A nanobody against a Clostridium acetyltransferase domain

A tryptophan was the landmark of this site. It sat on a glycine-rich loop leading into a helix, in a GNAT acetyltransferase domain-containing protein from Clostridium. Our binder was a nanobody of 123 residues, numbered sequentially along its chain rather than by an antibody scheme. All structures and binding effects here came from modelling, and none was tested at the bench.

The target sequence: MLSHKGTEAINADRLLLRRFELSDAYDMFKNWANDSEVTKFLSWKPHSSIEVTKEILEKWGNEYNNNIYNWAIELKEIGEVIGSICIVKLDEKNYSCEIGYCTSRIYWGKGIMSESLKAVIDYLFLK

The starting nanobody: QVQLQESGGGLVQAGGSLRLSCTASGRTDSIAIMGWFRQAPGKEREFVATVFWDYRVTDYADSVKGRFTISRDNAKNTVYLQMNSLKPEDTAVYYCAANEDADRMPSLYYDYWGQGTQVTVSS

The predicted pose of the binder on its target:
């Protein structure tokens, strides 16, 4: 039985996981999408300008109606988007998933992804 | 300090199956990610599969999706790679790797590495 409906907001301890909005473009561009040290581990190139980031966010905004799983990770203390976590593949029959994620380099080692992943997994599979 | 020990490599015919194991020892209570990489002669080491502390969260290289399955037994600090429908191009030394910190964006530069186990797939 499905207990989730695409990307719903998830309130975690330090983090708010929510749908991306176009206004997130600056945070995304600054914090990871233009950072070649982050993107060298990914299948896509650093965004060459914030306009590329805005185009991606517009595309994602349209896709939320198709129950995609794609969260902005907002650090509540400062109200800044510092990363993303998404579900690349969901296998409901076997209760498993593949994920994609990025976190701003300045927040590595602070448990951001562990907190985000726990929240997402609870949303997807708990109950 | 974490130490990784692989086992289960060997010679197998194309189309066959093999199961690799990797057991972690030392300070294992904080290992967030375990996985497998491989390196064929004259090639760069490449990603194969990973599994997070939550066994339901996995990732695979496109070249192995549908054929390989990674699983993890946290009680035994062991990760397994079930390799089915093996092809000659899967021939490589397979390395176990582990990271304590999931925040470091997925990286080919893991904190801990095993010594490797040879897998040879004959035609």

That tryptophan was the target's Trp108, and the nanobody's CDR3 lay against it and its loop. CDR2 ran beside a target strand, pairing backbone to backbone with Cys97 and reaching across to the helix residues Leu117 and Ile121. Each design made one or two swaps in the current lead, meaning the best design up to that point.

Design 1. Benchmarked against the starting nanobody, the P106F variant ranked lower for predicted binding. The binder's Pro106, in CDR3, had packed against the target's Tyr101. With phenylalanine there, the model gave no reliable pose, so there were no new contacts to read. Proline is compact and restricts the backbone, and the swap may have loosened the loop or crowded its neighbours. We kept the starting sequence.

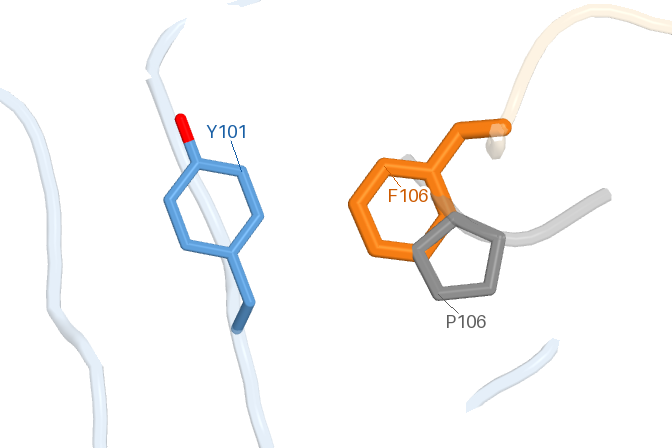
The P106F swap beside target Tyr101, with the old side chain gray, the new one orange and target residues blue. The close-ups each come from a single predicted structure, whose polar contacts are dashed; only those that persist from model to model count as bonds in the text.

Design 2. With I33R and F52L together, predicted affinity was compromised. The binder's Ile33, in CDR1, had only grazed the target's Tyr101, while Phe52, in CDR2, had rested on Ile99, Tyr101 and Leu117. The variant could not be placed with confidence. A new charge or a smaller side chain might each have disturbed this largely hydrophobic patch, and the pair could not tell us which. Neither was kept.

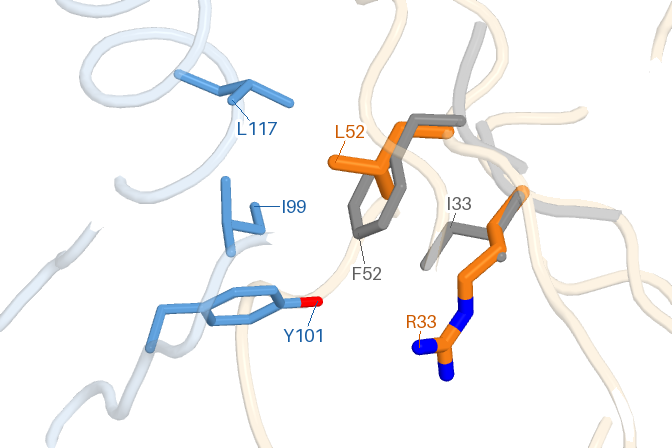
F52L and I33R, with the variant laid onto the earlier pose, beside target Ile99, Tyr101 and Leu117.

Design 3. Next came P106I with L108M, and the computed verdict was a loss. In CDR3, this removed the proline that lay on the target's Tyr101, along with a leucine that brushed the target's Phe41. Again no dependable pose emerged. That was consistent with the loop needing its proline, although the methionine could have contributed. We dropped both.

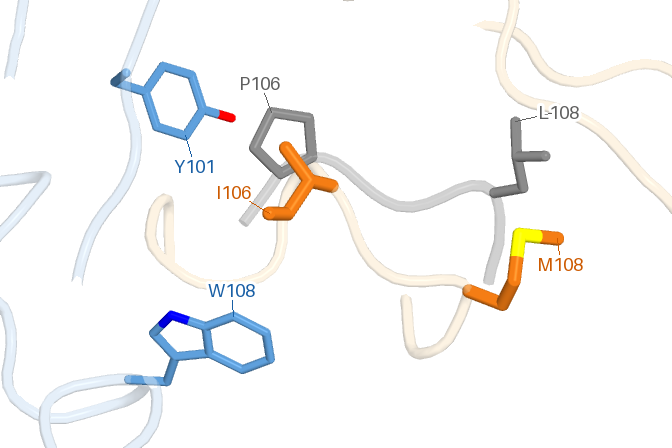
P106I and L108M near target Tyr101 and Trp108.

Design 4. Set against the current lead, D103A ranked lower in predicted binding. The binder's Asp103, in CDR3, had nestled against the target's Trp108, Gly111 and Ile112, with hydrogen bonds to the backbone from Gly109 through Met113. A loop entering a helix often presents a row of backbone NH groups that suits a carboxylate. Alanine has no side-chain acceptor to offer them, which probably explained why the model found no convincing pose. The aspartate stayed.

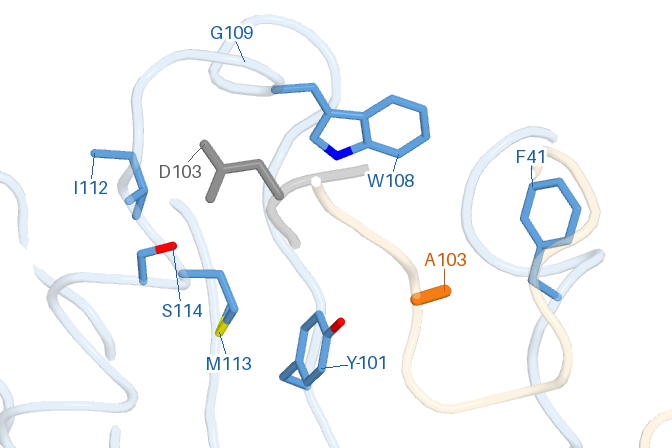
D103A, laid onto the earlier pose, with target residues including Trp108, Gly109, Ile112, Met113 and Ser114.

Design 5. For D103T, expected affinity was compromised. Threonine can form hydrogen bonds, but it is neutral and branches close to the backbone. Where the binder's aspartate had engaged five consecutive target residues, this variant had no trustworthy placement. Being small and polar was apparently not enough, and the lead was unchanged.

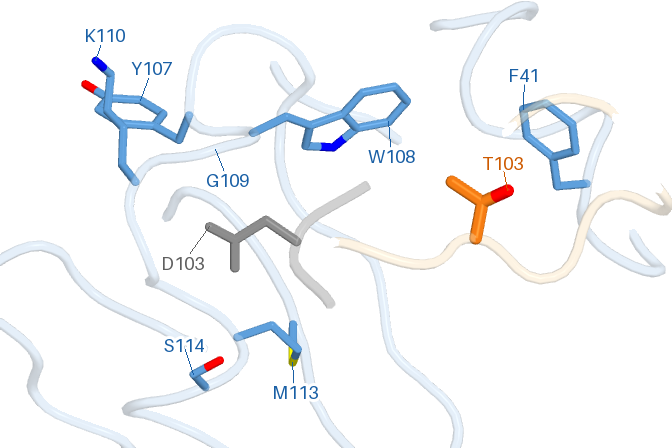
D103T, laid onto the earlier pose, with target residues including Trp108, Gly109, Lys110, Met113 and Ser114.

Design 6. We then came to D59L, which the model judged a gain. The binder's Asp59, in CDR2, had sat close to the target's Glu98, one negative charge beside another. Leucine instead packed against Ile99 and Gly100 of that strand, so the swap plausibly traded repulsion for hydrophobic contact. The whole pose shifted too. The binder's Phe52 left the target's Tyr101 and reached Met113, its Tyr55 settled on Leu117 and Ile121, and its Arg56 came off Tyr95 and Phe125. This design became the current lead.

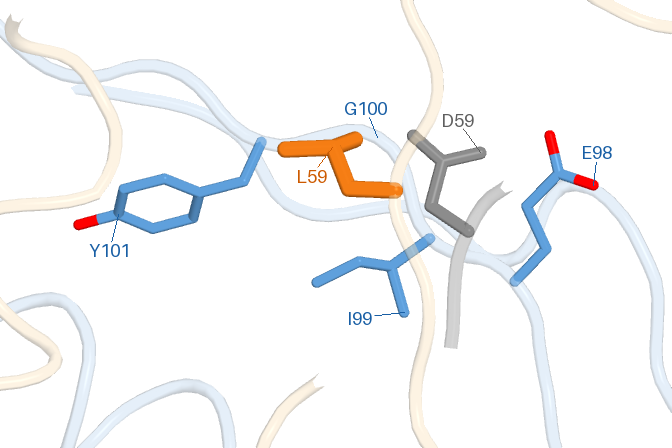
D59L beside target Glu98, Ile99, Gly100 and Tyr101.

Design 7. Compared with that lead, F52L on its own ranked lower for modelled binding. The binder's phenylalanine had spanned the target's Ile99, Met113 and Leu117, bridging strand and helix, whereas leucine reached only Leu117. The binder's Arg56 also lost a hydrogen bond to the backbone of the target's Asn94. Leucine was hydrophobic but seemingly too small to cover the patch, and Phe52 was retained.

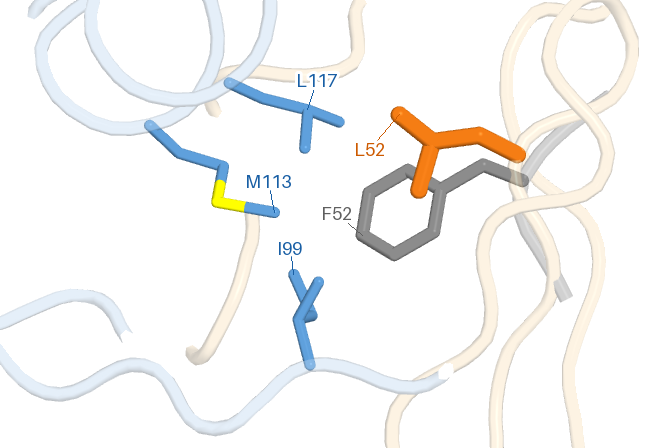
F52L beside target Ile99, Met113 and Leu117.

Design 8. With R56N and A102V, predicted affinity improved. In CDR2, asparagine gave up the arginine's hydrogen bond to the target's Asn94, but preserved the packing on Ser96 and the backbone pairing with Cys97. In CDR3, Ala102 had scarcely reached the target's Met113 and Ser114, and the larger valine now packed against Ser114. A snugger fit there was one possible reason, but neither swap was tried alone, so the credit belonged to the pair. Both went forward.

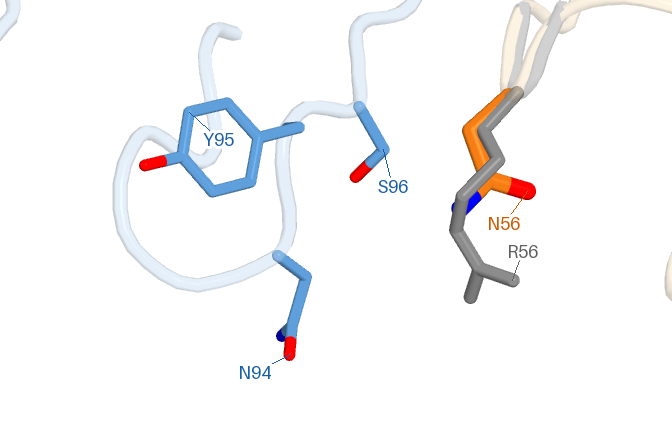
R56N beside target Asn94, Tyr95 and Ser96.

Design 9. The next swap was Y109E, and the computed verdict was a gain. At this CDR3 position, neither the tyrosine nor the glutamate made a lasting contact with the target, so the contacts did not explain the result. An effect on loop shape or overall charge was only a guess. Glu109 joined the current lead.

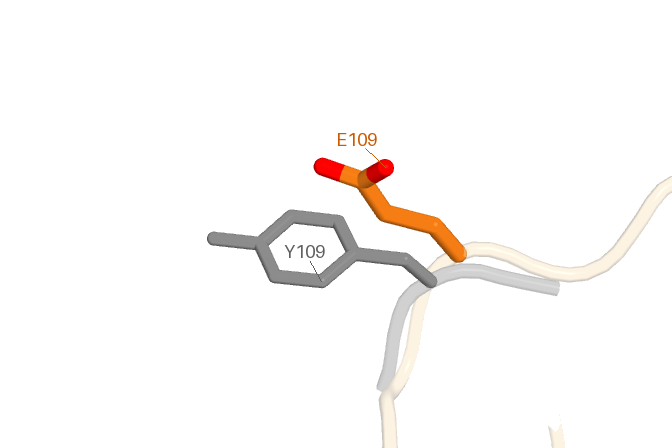
Y109E, with no target residue close enough to be drawn.

Design 10. Benchmarked against the current lead, L59D ranked far lower for predicted binding. This restored the binder's original aspartate, which hardly touched the target's Ile99 where leucine had packed against it. The binder's Glu44 lost a salt bridge to the target's Lys40, and its Phe47 and Met105 both came off Phe41. New contacts from the binder's Asp62, Asp103 and Pro106 evidently did not compensate. Having seen this swap in both directions, we had good grounds to infer that the strand preferred a hydrophobic neighbour to an acidic one. Leu59 stayed.

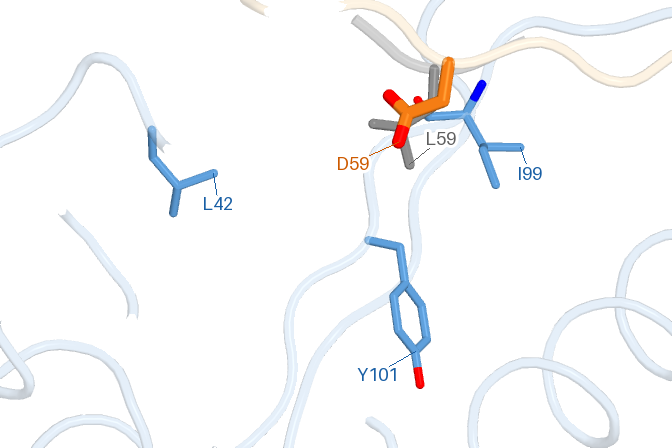
L59D beside target Leu42, Ile99 and Tyr101.

Design 11. For D103E, modelled affinity was severely compromised. In the current lead, the binder's Asp103 packed on the target's Gly109 and Gly111, and hydrogen-bonded to the backbone of Met113 and to both the backbone and side chain of Ser114. Glutamate preserved those contacts and added others with Gly111 and Met113, while the binder's Asp62 picked up the target's Ser43. Only a backbone-to-backbone bond with Gly109 went missing, so the contacts hardly accounted for so large a drop. Perhaps the extra methylene fitted only with strain. We kept the aspartate.

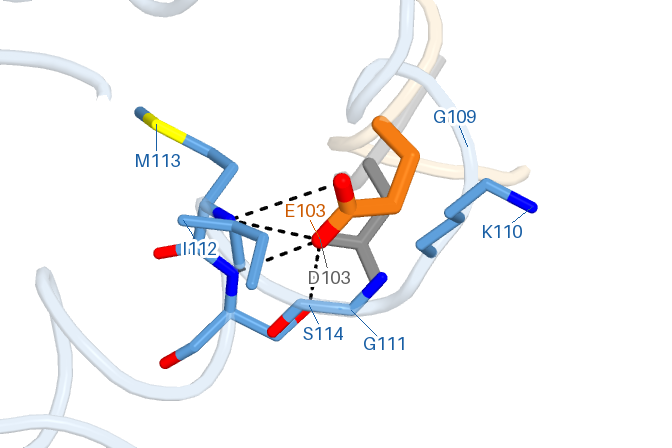
D103E beside the target stretch from Gly109 to Ser114.

Design 12. Then came D103K, and the predicted verdict was a heavy loss. The binder's aspartate had been anchored at the start of the target's helix, around Met113 and Ser114, but the lysine variant yielded no credible pose. That end of a helix carries a partial positive charge, making a long cation a poor partner. Taken with alanine, threonine and glutamate, this suggested that the site selected for both charge and length. The lead stood.

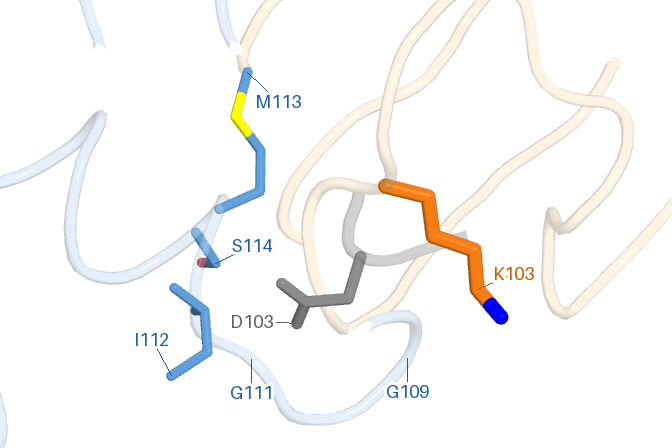
D103K beside target Gly109, Gly111, Ile112, Met113 and Ser114.

Design 13. Relative to the current lead, F52M ranked far lower for expected binding. Like leucine before it, methionine held on to the target's Leu117 but lost Ile99 and Met113. The binder's Tyr55 also slipped off Leu117 and its Met105 off Phe41, although its Asp103 gained a hydrogen bond to the backbone of Gly111. Two aliphatic replacements had now lost the same contacts, which pointed to a need for the broad, rigid ring. Phe52 remained.

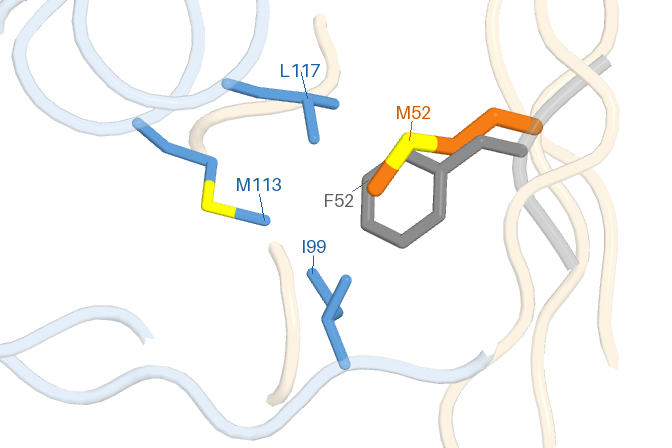
F52M beside target Ile99, Met113 and Leu117.

Design 14. With S107F, predicted affinity was compromised. The binder's Ser107, in CDR3, had lain against the target's Trp108, whereas phenylalanine packed on Phe41 and Leu42. The binder's Met105 and Leu108 took up contact with the tryptophan, and its Asp62 with Ser43. However, its Phe47 lost the target's Phe41, its Phe52 lost Ile99, and its Glu44 lost the salt bridge to Lys40. The ring appeared to win its contacts at the expense of established ones, and we kept the serine.

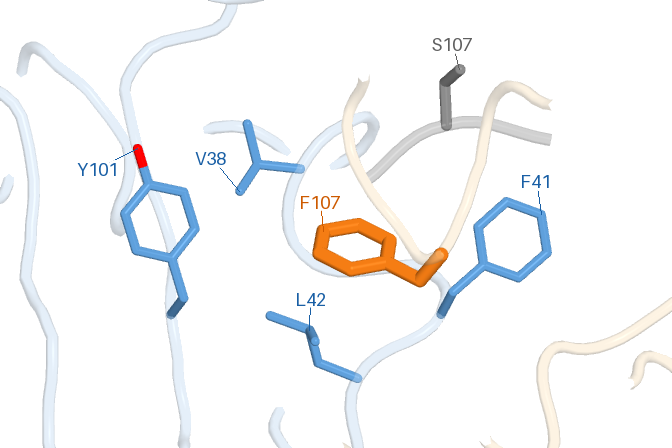
S107F, with the old binder laid onto the new pose, beside target Val38, Phe41, Leu42 and Tyr101.

Design 15. We turned to N99D, which the model judged a gain. Neither asparagine nor aspartate at this CDR3 position touched the target consistently. Elsewhere, the binder's Ser63 gained a hydrogen bond to the target's Ser43, and its Asp103 lost the backbone bond to Gly109. That exchange offered no clear explanation, and the effect was presumably indirect. Asp99 was carried forward.

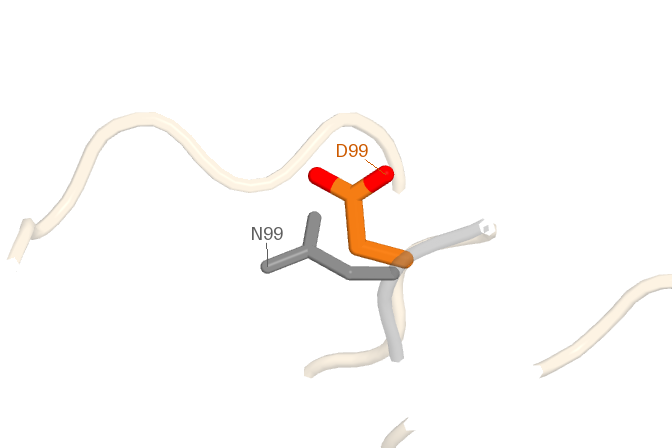
N99D, with no target residue close enough to be drawn.

That design was the best overall, carrying R56N, D59L, N99D, A102V and Y109E. It ranked far above the start for predicted binding, and its interface was modelled with confidence.

The final nanobody: QVQLQESGGGLVQAGGSLRLSCTASGRTDSIAIMGWFRQAPGKEREFVATVFWDYNVTLYADSVKGRFTISRDNAKNTVYLQMNSLKPEDTAVYYCAADEDVDRMPSLEYDYWGQGTQVTVSS

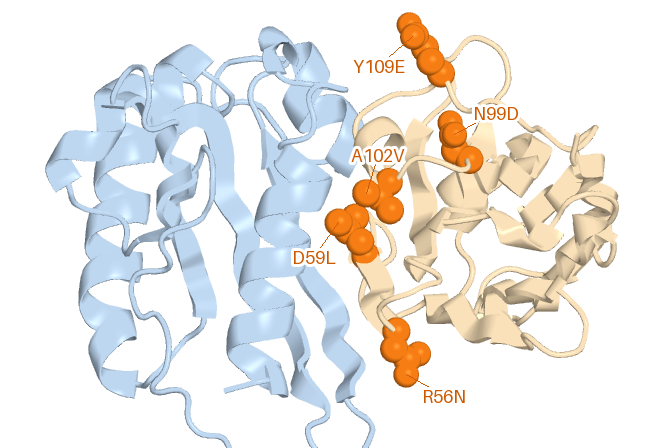
The whole final complex, with the target pale blue, the binder pale orange and the side chains that differ from the start as orange spheres.

So what did this target want? The predictions favoured an aspartate at binder position 103, tucked against the target's Gly109 and Gly111 and hydrogen-bonded to Met113 and Ser114. They favoured phenylalanine at 52 to span the target's Ile99, Met113 and Leu117, and a hydrophobic leucine at 59 against Ile99. Around these, the binder's Asn56 and Thr58 paired with the target's strand, while its Tyr55 and Val57 covered Leu117 and Ile121.

The framework took part as well, with Phe47 on the target's Phe41 and Leu42, and Glu44 paired with Lys40, though neither was varied. In CDR3, the models favoured keeping the compact Pro106, which ended up on the target's Trp108, and a small residue at 107. Asn56 and Val102 were supported only as a pair, and the acids at binder positions 99 and 109 helped without any steady contact.

The predictions argued against an acid at binder position 59, an aliphatic side chain at 52, and bulky rings at 106 or 107. They also disfavoured every replacement tried for Asp103, even one that kept its charge and most of its hydrogen bonds.